A leucine on the first helix of the target, a bacteriophage protein from Pseudomonadota, lay among the side chains of two binder helices. The binder, a 79-residue minibinder, covered that helix and also paired a strand with one of the target's own. All structures and binding outcomes described here were computed, and no binder was made or tested.

Target sequence: MTVKMTVDKLGAVIKAISQLATKEVLVGVPQANAERDDDQPISNAAIGYLMETGSPANNIQARPHLVPGIQDVQDDVARRLRKAATAALTGSPSGVNAALNAAGMVGQRGVRAKITDGPFLPLAESTLRARARRGRKGAAKELASRAAGNTPDNANAKPLIDSGQYRQAITYVVRQK

Starting binder sequence: DEPSFVRLELDEKAKKEIERKFEPFMLKFAKSYKDPEEVAEETKKQILRNVEKNPDAKILKELAKINKKVMKKAVKEKQ

Structure prediction before any mutation:
Amino acid sequence: MTVKMTVDKLGAVIKAISQLATKEVLVGVPQANAERDDDQPISNAAIGYLMETGSPANNIQARPHLVPGIQDVQDDVARRLRKAATAALTGSPSGVNAALNAAGMVGQRGVRAKITDGPFLPLAESTLRARARRGRKGAAKELASRAAGNTPDNANAKPLIDSGQYRQAITYVVRQK
Amino acid sequence: DEPSFVRLELDEKAKKEIERKFEPFMLKFAKSYKDPEEVAEETKKQILRNVEKNPDAKILKELAKINKKVMKKAVKEKQ
Repeated sequence: MTVKMTVDKLGAVIKAISQLATKEVLVGVPQANAERDDDQPISNAAIGYLMETGSPANNIQARPHLVPGIQDVQDDVARRLRKAATAALTGSPSGVNAALNAAGMVGQRGVRAKITDGPFLPLAESTLRARARRGRKGAAKELASRAAGNTPDNANAKPLIDSGQYRQAITYVVRQK
Repeated sequence: DEPSFVRLELDEKAKKEIERKFEPFMLKFAKSYKDPEEVAEETKKQILRNVEKNPDAKILKELAKINKKVMKKAVKEKQ
């Protein structure tokens, strides 16, 4: 066999390792999904930051979900990233990309599941009243339940789900660093 | 305009696995040729070309170190 054919195989492995080393997988609200489809005064990215860190001035408890959502699926993410490493060592740039996308999809599901399931501290009464004014029947149910003496919980009103736009804005991106 | 992200990272075990598997792959590759030094030099050129494009890719620099180690082994086996 010629040196050229052997060098081409080596080149494919080095290229695949380079792609693995220079690409990143991000889970969250990318620039493309930062804008909302309604006339709300703040973006999905700003909403995510507010939910993650809280706002005492606005009676908003911190409800971390991005990192905890990834942590819930971290073993599957790690397995997918290791498949990317294996693909790189076999000289398969397409296998690297497929495994990186699979890791992103796992992370996206983990974060979206955390947004839905929590657990989170229940909503403040002032937040429930605002949601009820916007027509959210679950918020009105939770207010009525608390007025009847029941312990606050999230069964009637999910803390991080108002319209669902923020959860839908969570996605993954595979891009060059 | 600052999107919130979590970056999914290859863990250190996986990075070490790549490095650990690269050395025997390169040694087999170098031994398959009459002149392993010529192959090692071409490998170095390809790695450096990728480092110039991606200067923050630490693993590419580790691969260059491994290639140099393989070259020393190939020369030591001069018999």

Each candidate was built on, and compared with, the baseline, meaning the best design up to that point.

## Candidate 1: P3D and S4G

Carrying P3D and S4G, the binder was predicted to bind much like the baseline. In its N-terminal loop, Pro3 had rested against target Pro30 and Gln31, whereas aspartate only grazed target Val29. Gly4 kept the backbone hydrogen bond that Ser4 had made to Val29. Neither change was retained.

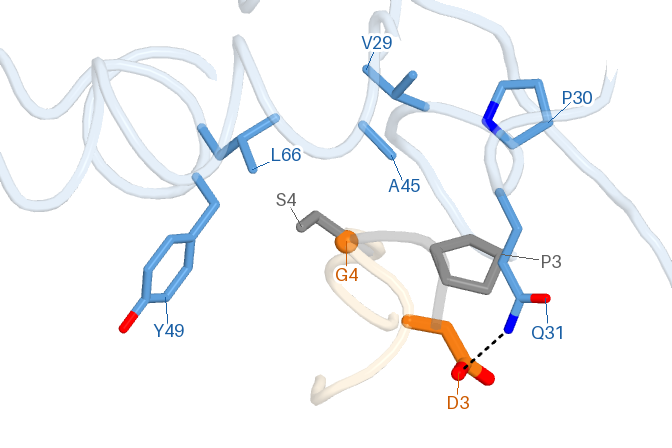
P3D and S4G near target Val29, Pro30 and Gln31, with old side chains gray, new ones orange and target residues blue. Dashes in these pictures mark polar contacts in a single prediction; some don't hold up in repeat predictions, and the text doesn't count them.

## Candidate 2: S4G

The binder bearing S4G alone performed like the baseline in the predictions and was set aside. Its hydrogen bond to target Val29 survived, as a bond between backbones needs no side chain.

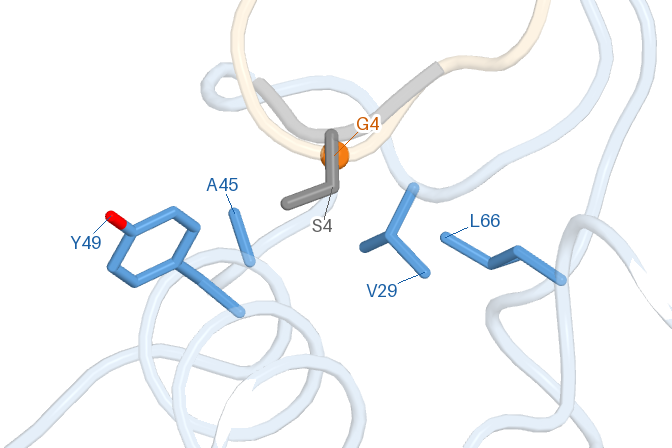
S4G beside target Val29, Ala45, Tyr49 and Leu66.

## Candidate 3: F25K

F25K strengthened predicted binding to the target. On the binder's first helix, Phe25 had lain against target Val13. Lysine instead reached target Leu89, packing against it and hydrogen bonding to its backbone, while binder Ile18 and Phe22 gained contact with target Ile17 and Val13, respectively. Replacing a rigid ring with a flexible chain may have let the helix settle better. F25K entered the baseline.

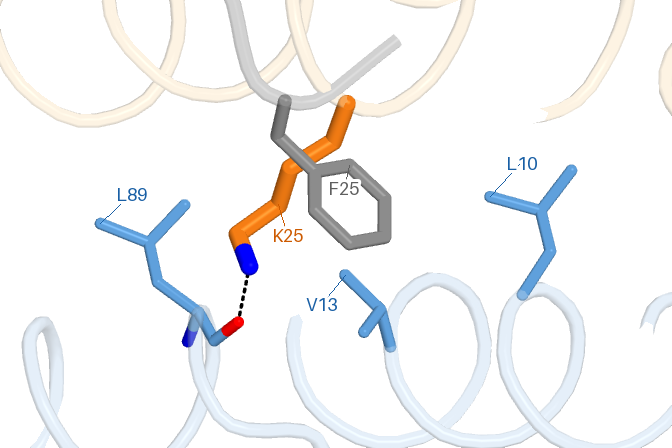
F25K with target Leu10, Val13 and Leu89.

## Candidate 4: L60T

In the presence of L60T, predicted binding was greatly diminished, and the change was rejected. Leu60, on the binder's third helix, had packed against target Ser18. The variant could not be placed reliably, so its contacts offered no explanation. Threonine is shorter, more polar and less suited to helices, and may have disturbed either the interface or the binder's fold.

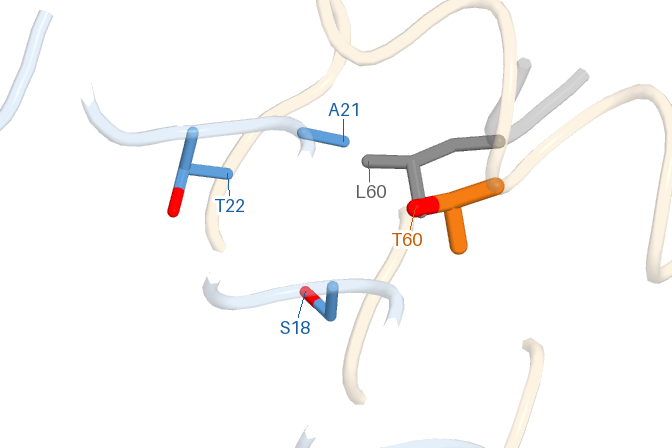
L60T with target Ser18, Ala21 and Thr22.

## Candidate 5: S4L and F29L

Judged against the baseline, S4L and F29L conferred no clear change in predicted binding. Binder Leu4 kept its backbone bond and reached target Gly48 and Leu66, but neighbouring Val6 lost target Val67 and Ile70, perhaps offsetting the gain. On the binder's first helix, Leu29 met target Thr6 and Leu10 as phenylalanine had. Neither change was kept.

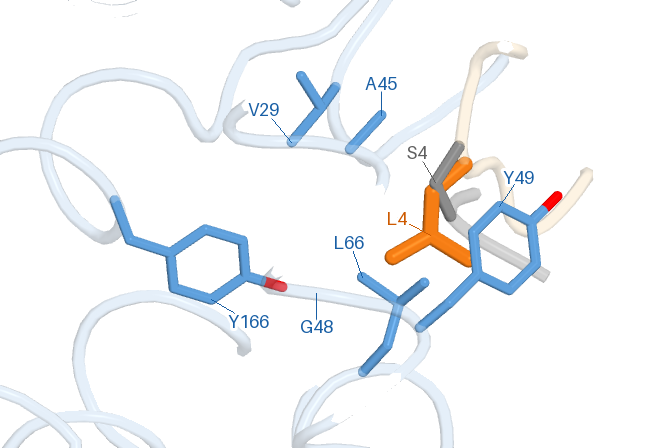
S4L with target Val29, Gly48 and Leu66.

## Candidate 6: E9K

In the E9K variant, the binder's modelled hold on the target was essentially unchanged. Glutamate and lysine alike only brushed target Leu81 from this loop position, which probably explains why reversing the charge mattered so little. Glu9 remained.

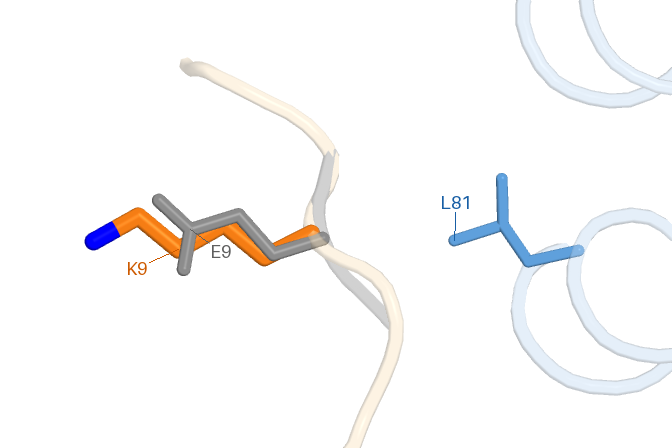
E9K beside target Leu81.

## Candidate 7: N50E

Carrying N50E, the design was predicted to be a stronger binder than the baseline. Asn50, on the binder's second helix, had touched and hydrogen bonded to target Ser18. Glutamate preserved both interactions and extended to target Ile14 and Lys15. Its greater reach probably helped, and its charge may have suited the lysine, although no salt bridge was seen. N50E was carried forward with F25K.

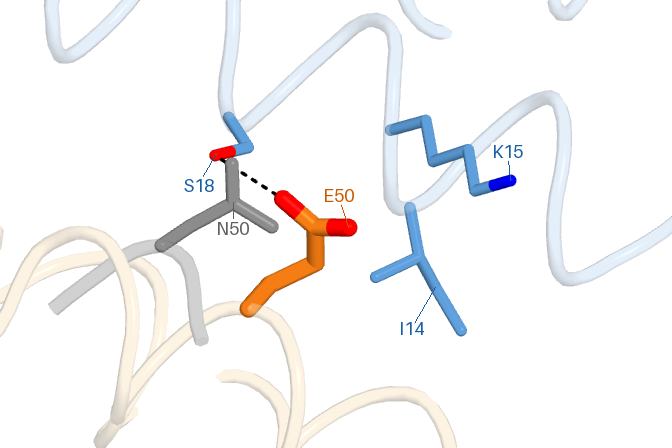
N50E with target Ile14, Lys15 and Ser18.

## Candidate 8: F5H

The binder bearing F5H was predicted to perform like the baseline. On the binder's strand, Phe5 had stretched along the target from Leu26 to Pro30, while the smaller, more polar histidine met only Leu26. The wider coverage apparently added little. The baseline stood.

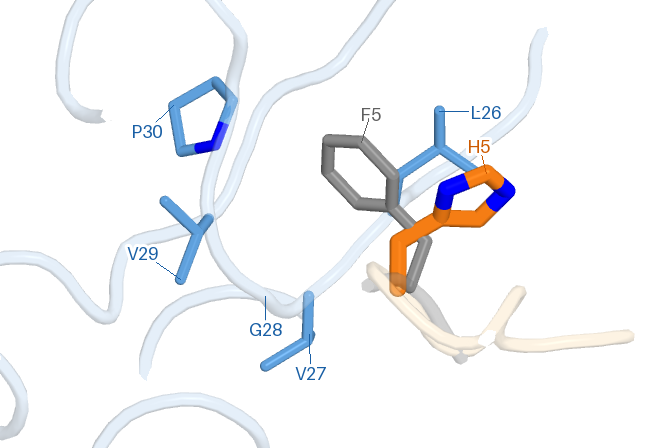
F5H along target Leu26 to Pro30.

## Candidate 9: S4G

S4G, now alongside F25K and N50E, left computed binding about the same and was not adopted. The backbone bond to target Val29 persisted, and a new salt bridge between binder Glu2 and target Arg175 brought no evident benefit.

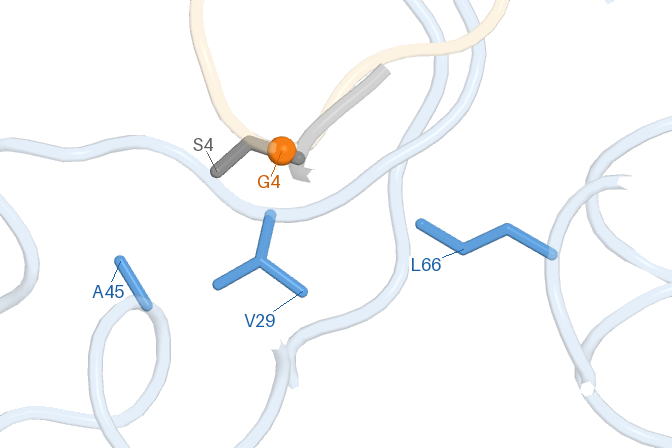
S4G with target Val29, Ala45 and Leu66.

## Candidate 10: L8M and I18L

With L8M and I18L present, modelled binding appeared unaffected. On the binder's strand, Met8 filled leucine's hydrophobic pocket of target Val25, Val27, Ile70, Val77 and Ala103, and also reached Gly107. On its first helix, Leu18 met target Ile17, Ala85 and Leu89 as isoleucine had. Both sites seemed to accept a similar nonpolar residue, but neither change was retained.

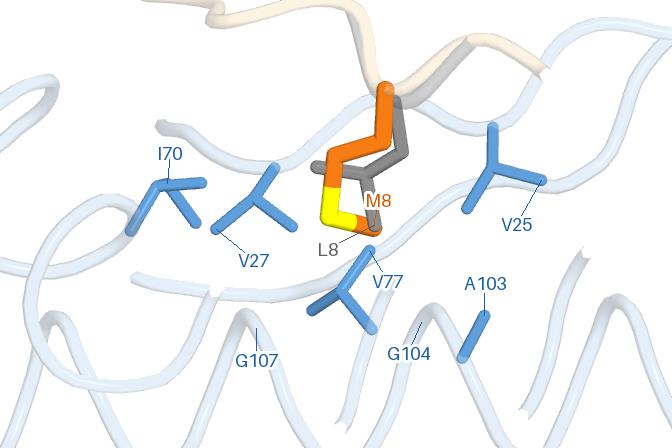
L8M among target Val25, Val27, Ile70, Val77, Ala103 and Gly107.

## Candidate 11: F5I

Relative to the baseline, F5I conferred no appreciable change in predicted binding. Isoleucine kept contact with target Leu26, Gly28 and Val29 but lost Val27 and Pro30, suggesting that this strand position did not require an aromatic ring. Phe5 stayed.

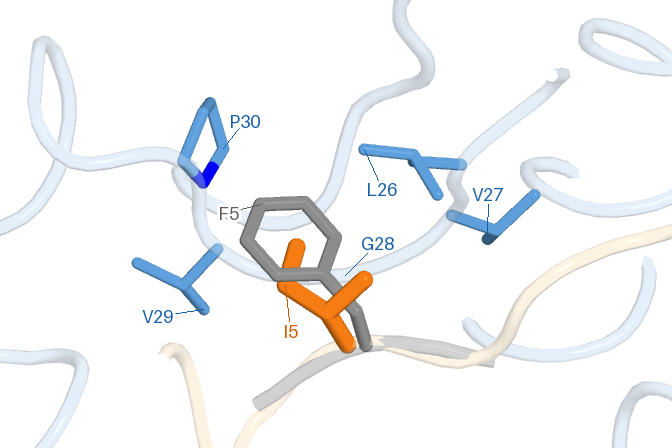
F5I along target Leu26 to Pro30.

## Candidate 12: F5Y

In the F5Y variant, the binder's computed hold was much as before, and the change was dropped. Tyrosine, like histidine, touched only target Leu26, the contact shared by every residue tried at this position.

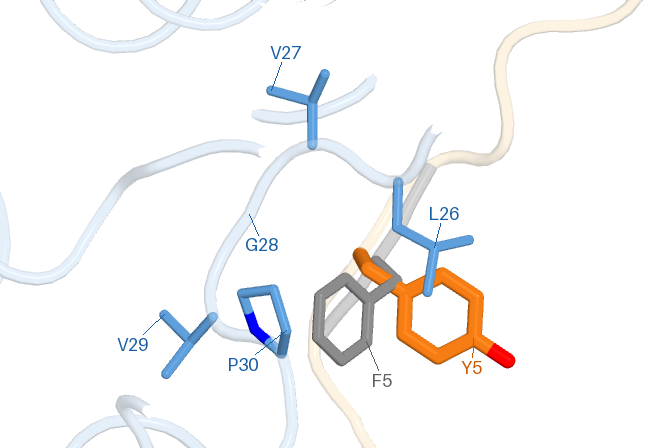
F5Y along target Leu26 to Pro30.

## Candidate 13: E42D and I47V

Carrying E42D and I47V, the design was predicted to bind more weakly than the baseline. Both changes shortened side chains on the binder's second helix. Asp42 lost glutamate's contact with target Val7, while Val47 still met target Ile14, with less nonpolar surface to offer. This candidate alone could not separate the two effects, and it was rejected.

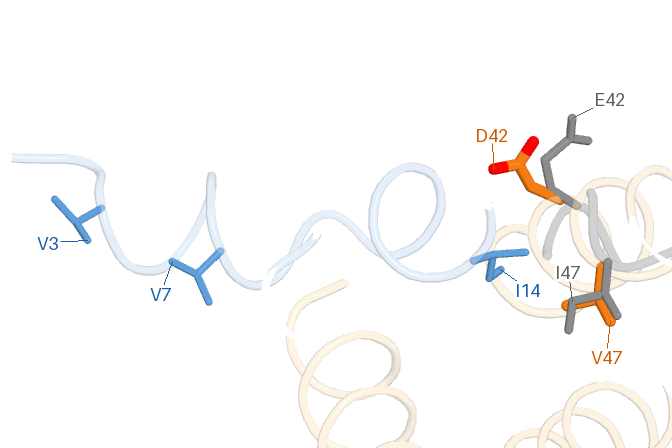
E42D and I47V with target Val3, Val7 and Ile14.

## Candidate 14: V6I and L60V

The binder bearing V6I and L60V underperformed the baseline in the predictions and was discarded. The contacts did not explain why: binder Ile6 kept the backbone bond to target Val27 and the packing against Leu66, Val67 and Ile70, and binder Val60 still touched target Ser18. Valine, like threonine, is short and beta-branched, which casts suspicion on position 60, but neither change was isolated.

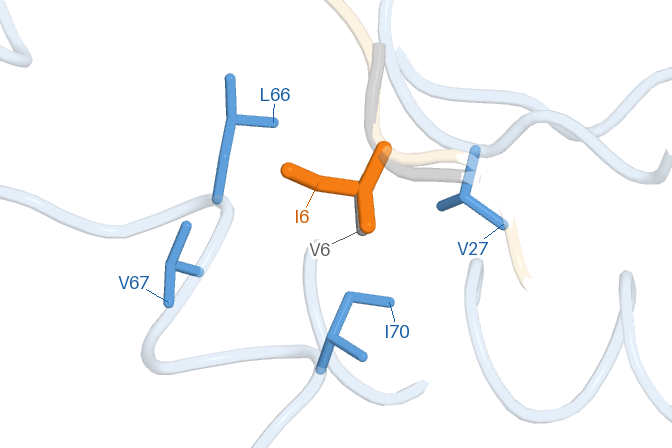
V6I with target Val27, Leu66, Val67 and Ile70.

## Candidate 15: E42D

E42D alone left predicted binding about the same and was not kept. Aspartate again lost contact with target Val7, so that contact seemed dispensable. The earlier decline therefore pointed to I47V, alone or in combination, perhaps through looser packing against target Ile14.

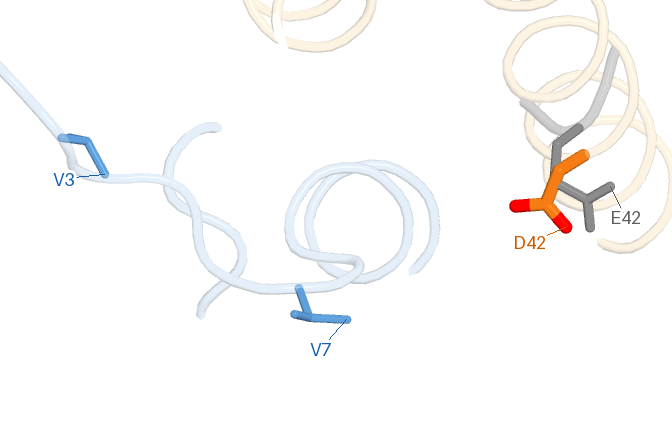
E42D with target Val3 and Val7.

## Candidate 16: P3D and K25F

In the presence of P3D and K25F, modelled binding appeared diminished. Binder Asp3 gave up the contact that proline now made with target Tyr49. The restored Phe25 lay against target Leu10 and Val13, forfeiting lysine's packing and hydrogen bond at Leu89. The result was consistent with undoing the gain from F25K, although P3D could have contributed. Both changes were rejected.

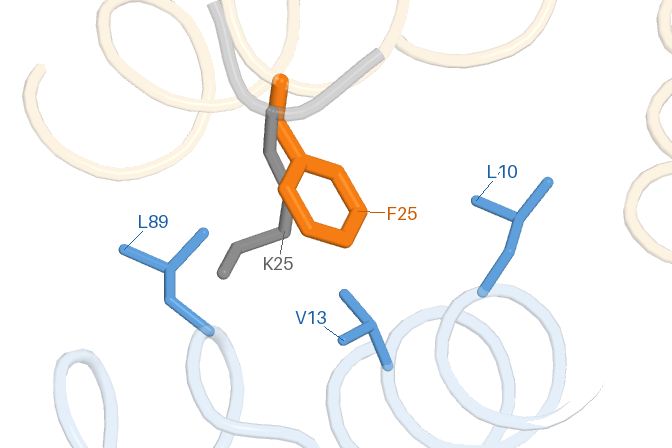
K25F with target Leu10, Val13 and Leu89.

## Candidate 17: P3D

Judged against the baseline, P3D alone conferred no clear change in computed binding, despite again losing contact with target Tyr49. This implicated K25F in the preceding decline. The binder kept Pro3.

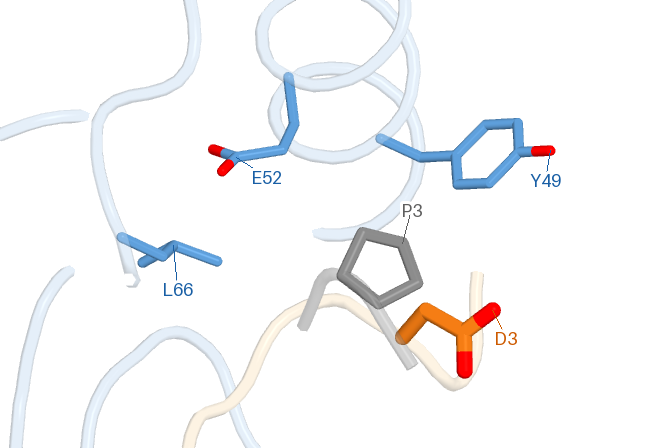
P3D with target Tyr49, Glu52 and Leu66.

## Candidate 18: K25L and F29V

In the variant with K25L and F29V, the binder's predicted hold on the target was stronger. Binder Leu25 lost the hydrogen bond to target Leu89 and only skimmed that residue, Met5, Leu10 and Val13. Binder Val29 retained phenylalanine's contacts with target Thr6 and Leu10 and added Met5 and Val7. Nearby, binder Tyr33 exchanged target Thr6 for Val7, binder Val39 also reached Val7, and binder Phe22 gained target Leu10. Compact aliphatic side chains may have let the target's N-terminal segment nestle closer, although neither change could be credited alone. Both were kept.

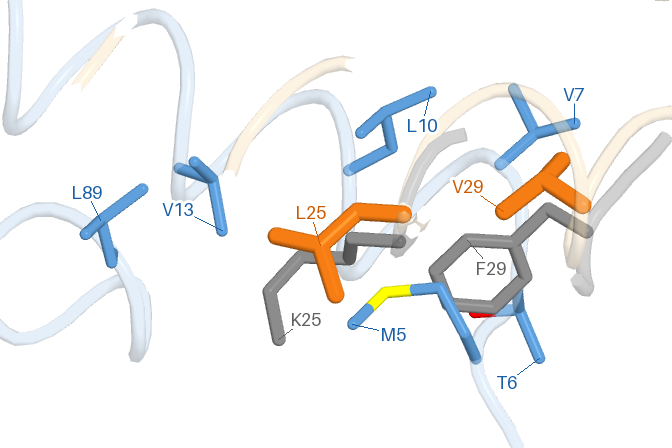
K25L and F29V with target Met5, Thr6, Val7, Leu10, Val13 and Leu89.

## What the predictions favored

The best design overall was candidate 18, which differed from the start by F25L, F29V and N50E and was predicted to bind far better.

Final binder sequence: DEPSFVRLELDEKAKKEIERKFEPLMLKVAKSYKDPEEVAEETKKQILREVEKNPDAKILKELAKINKKVMKKAVKEKQ

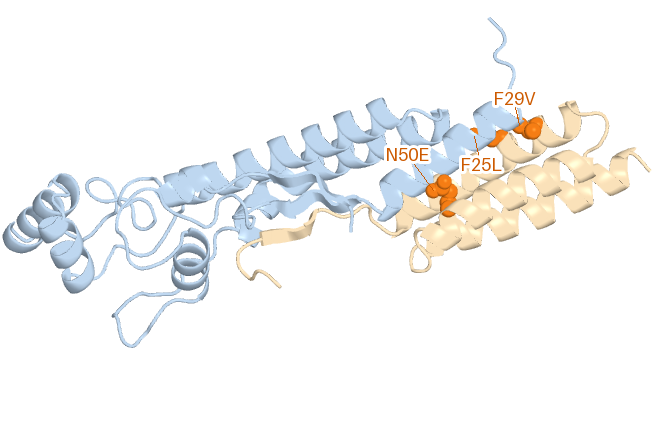
The final complex, with the target pale blue, the binder pale orange and the side chains that differ from the start as orange spheres.

The predictions favored a binder that combined strand pairing with a largely nonpolar grip on the target's first helix. Binder residues 4, 6 and 8 formed backbone hydrogen bonds with target Val29, Val27 and Val25, while aliphatic side chains at 6 and 8 covered the hydrophobic surface around target Ile70. Binder positions 3, 4, 5 and 9 tolerated the alternatives tried but gained nothing from them.

On the binder's helices, nonpolar residues at 18, 22, 26, 47 and 63 lined target Leu10, Val13, Ile14 and Ile17. Glutamate was preferred to asparagine at binder position 50, where it bonded to target Ser18 and lay against Lys15, and leucine at 25 with valine at 29 was the best pairing tried. The predictions argued against phenylalanine at binder position 25 and strongly against threonine at 60. With less certainty, they also disfavored shortening binder Ile47 or Leu60 to valine.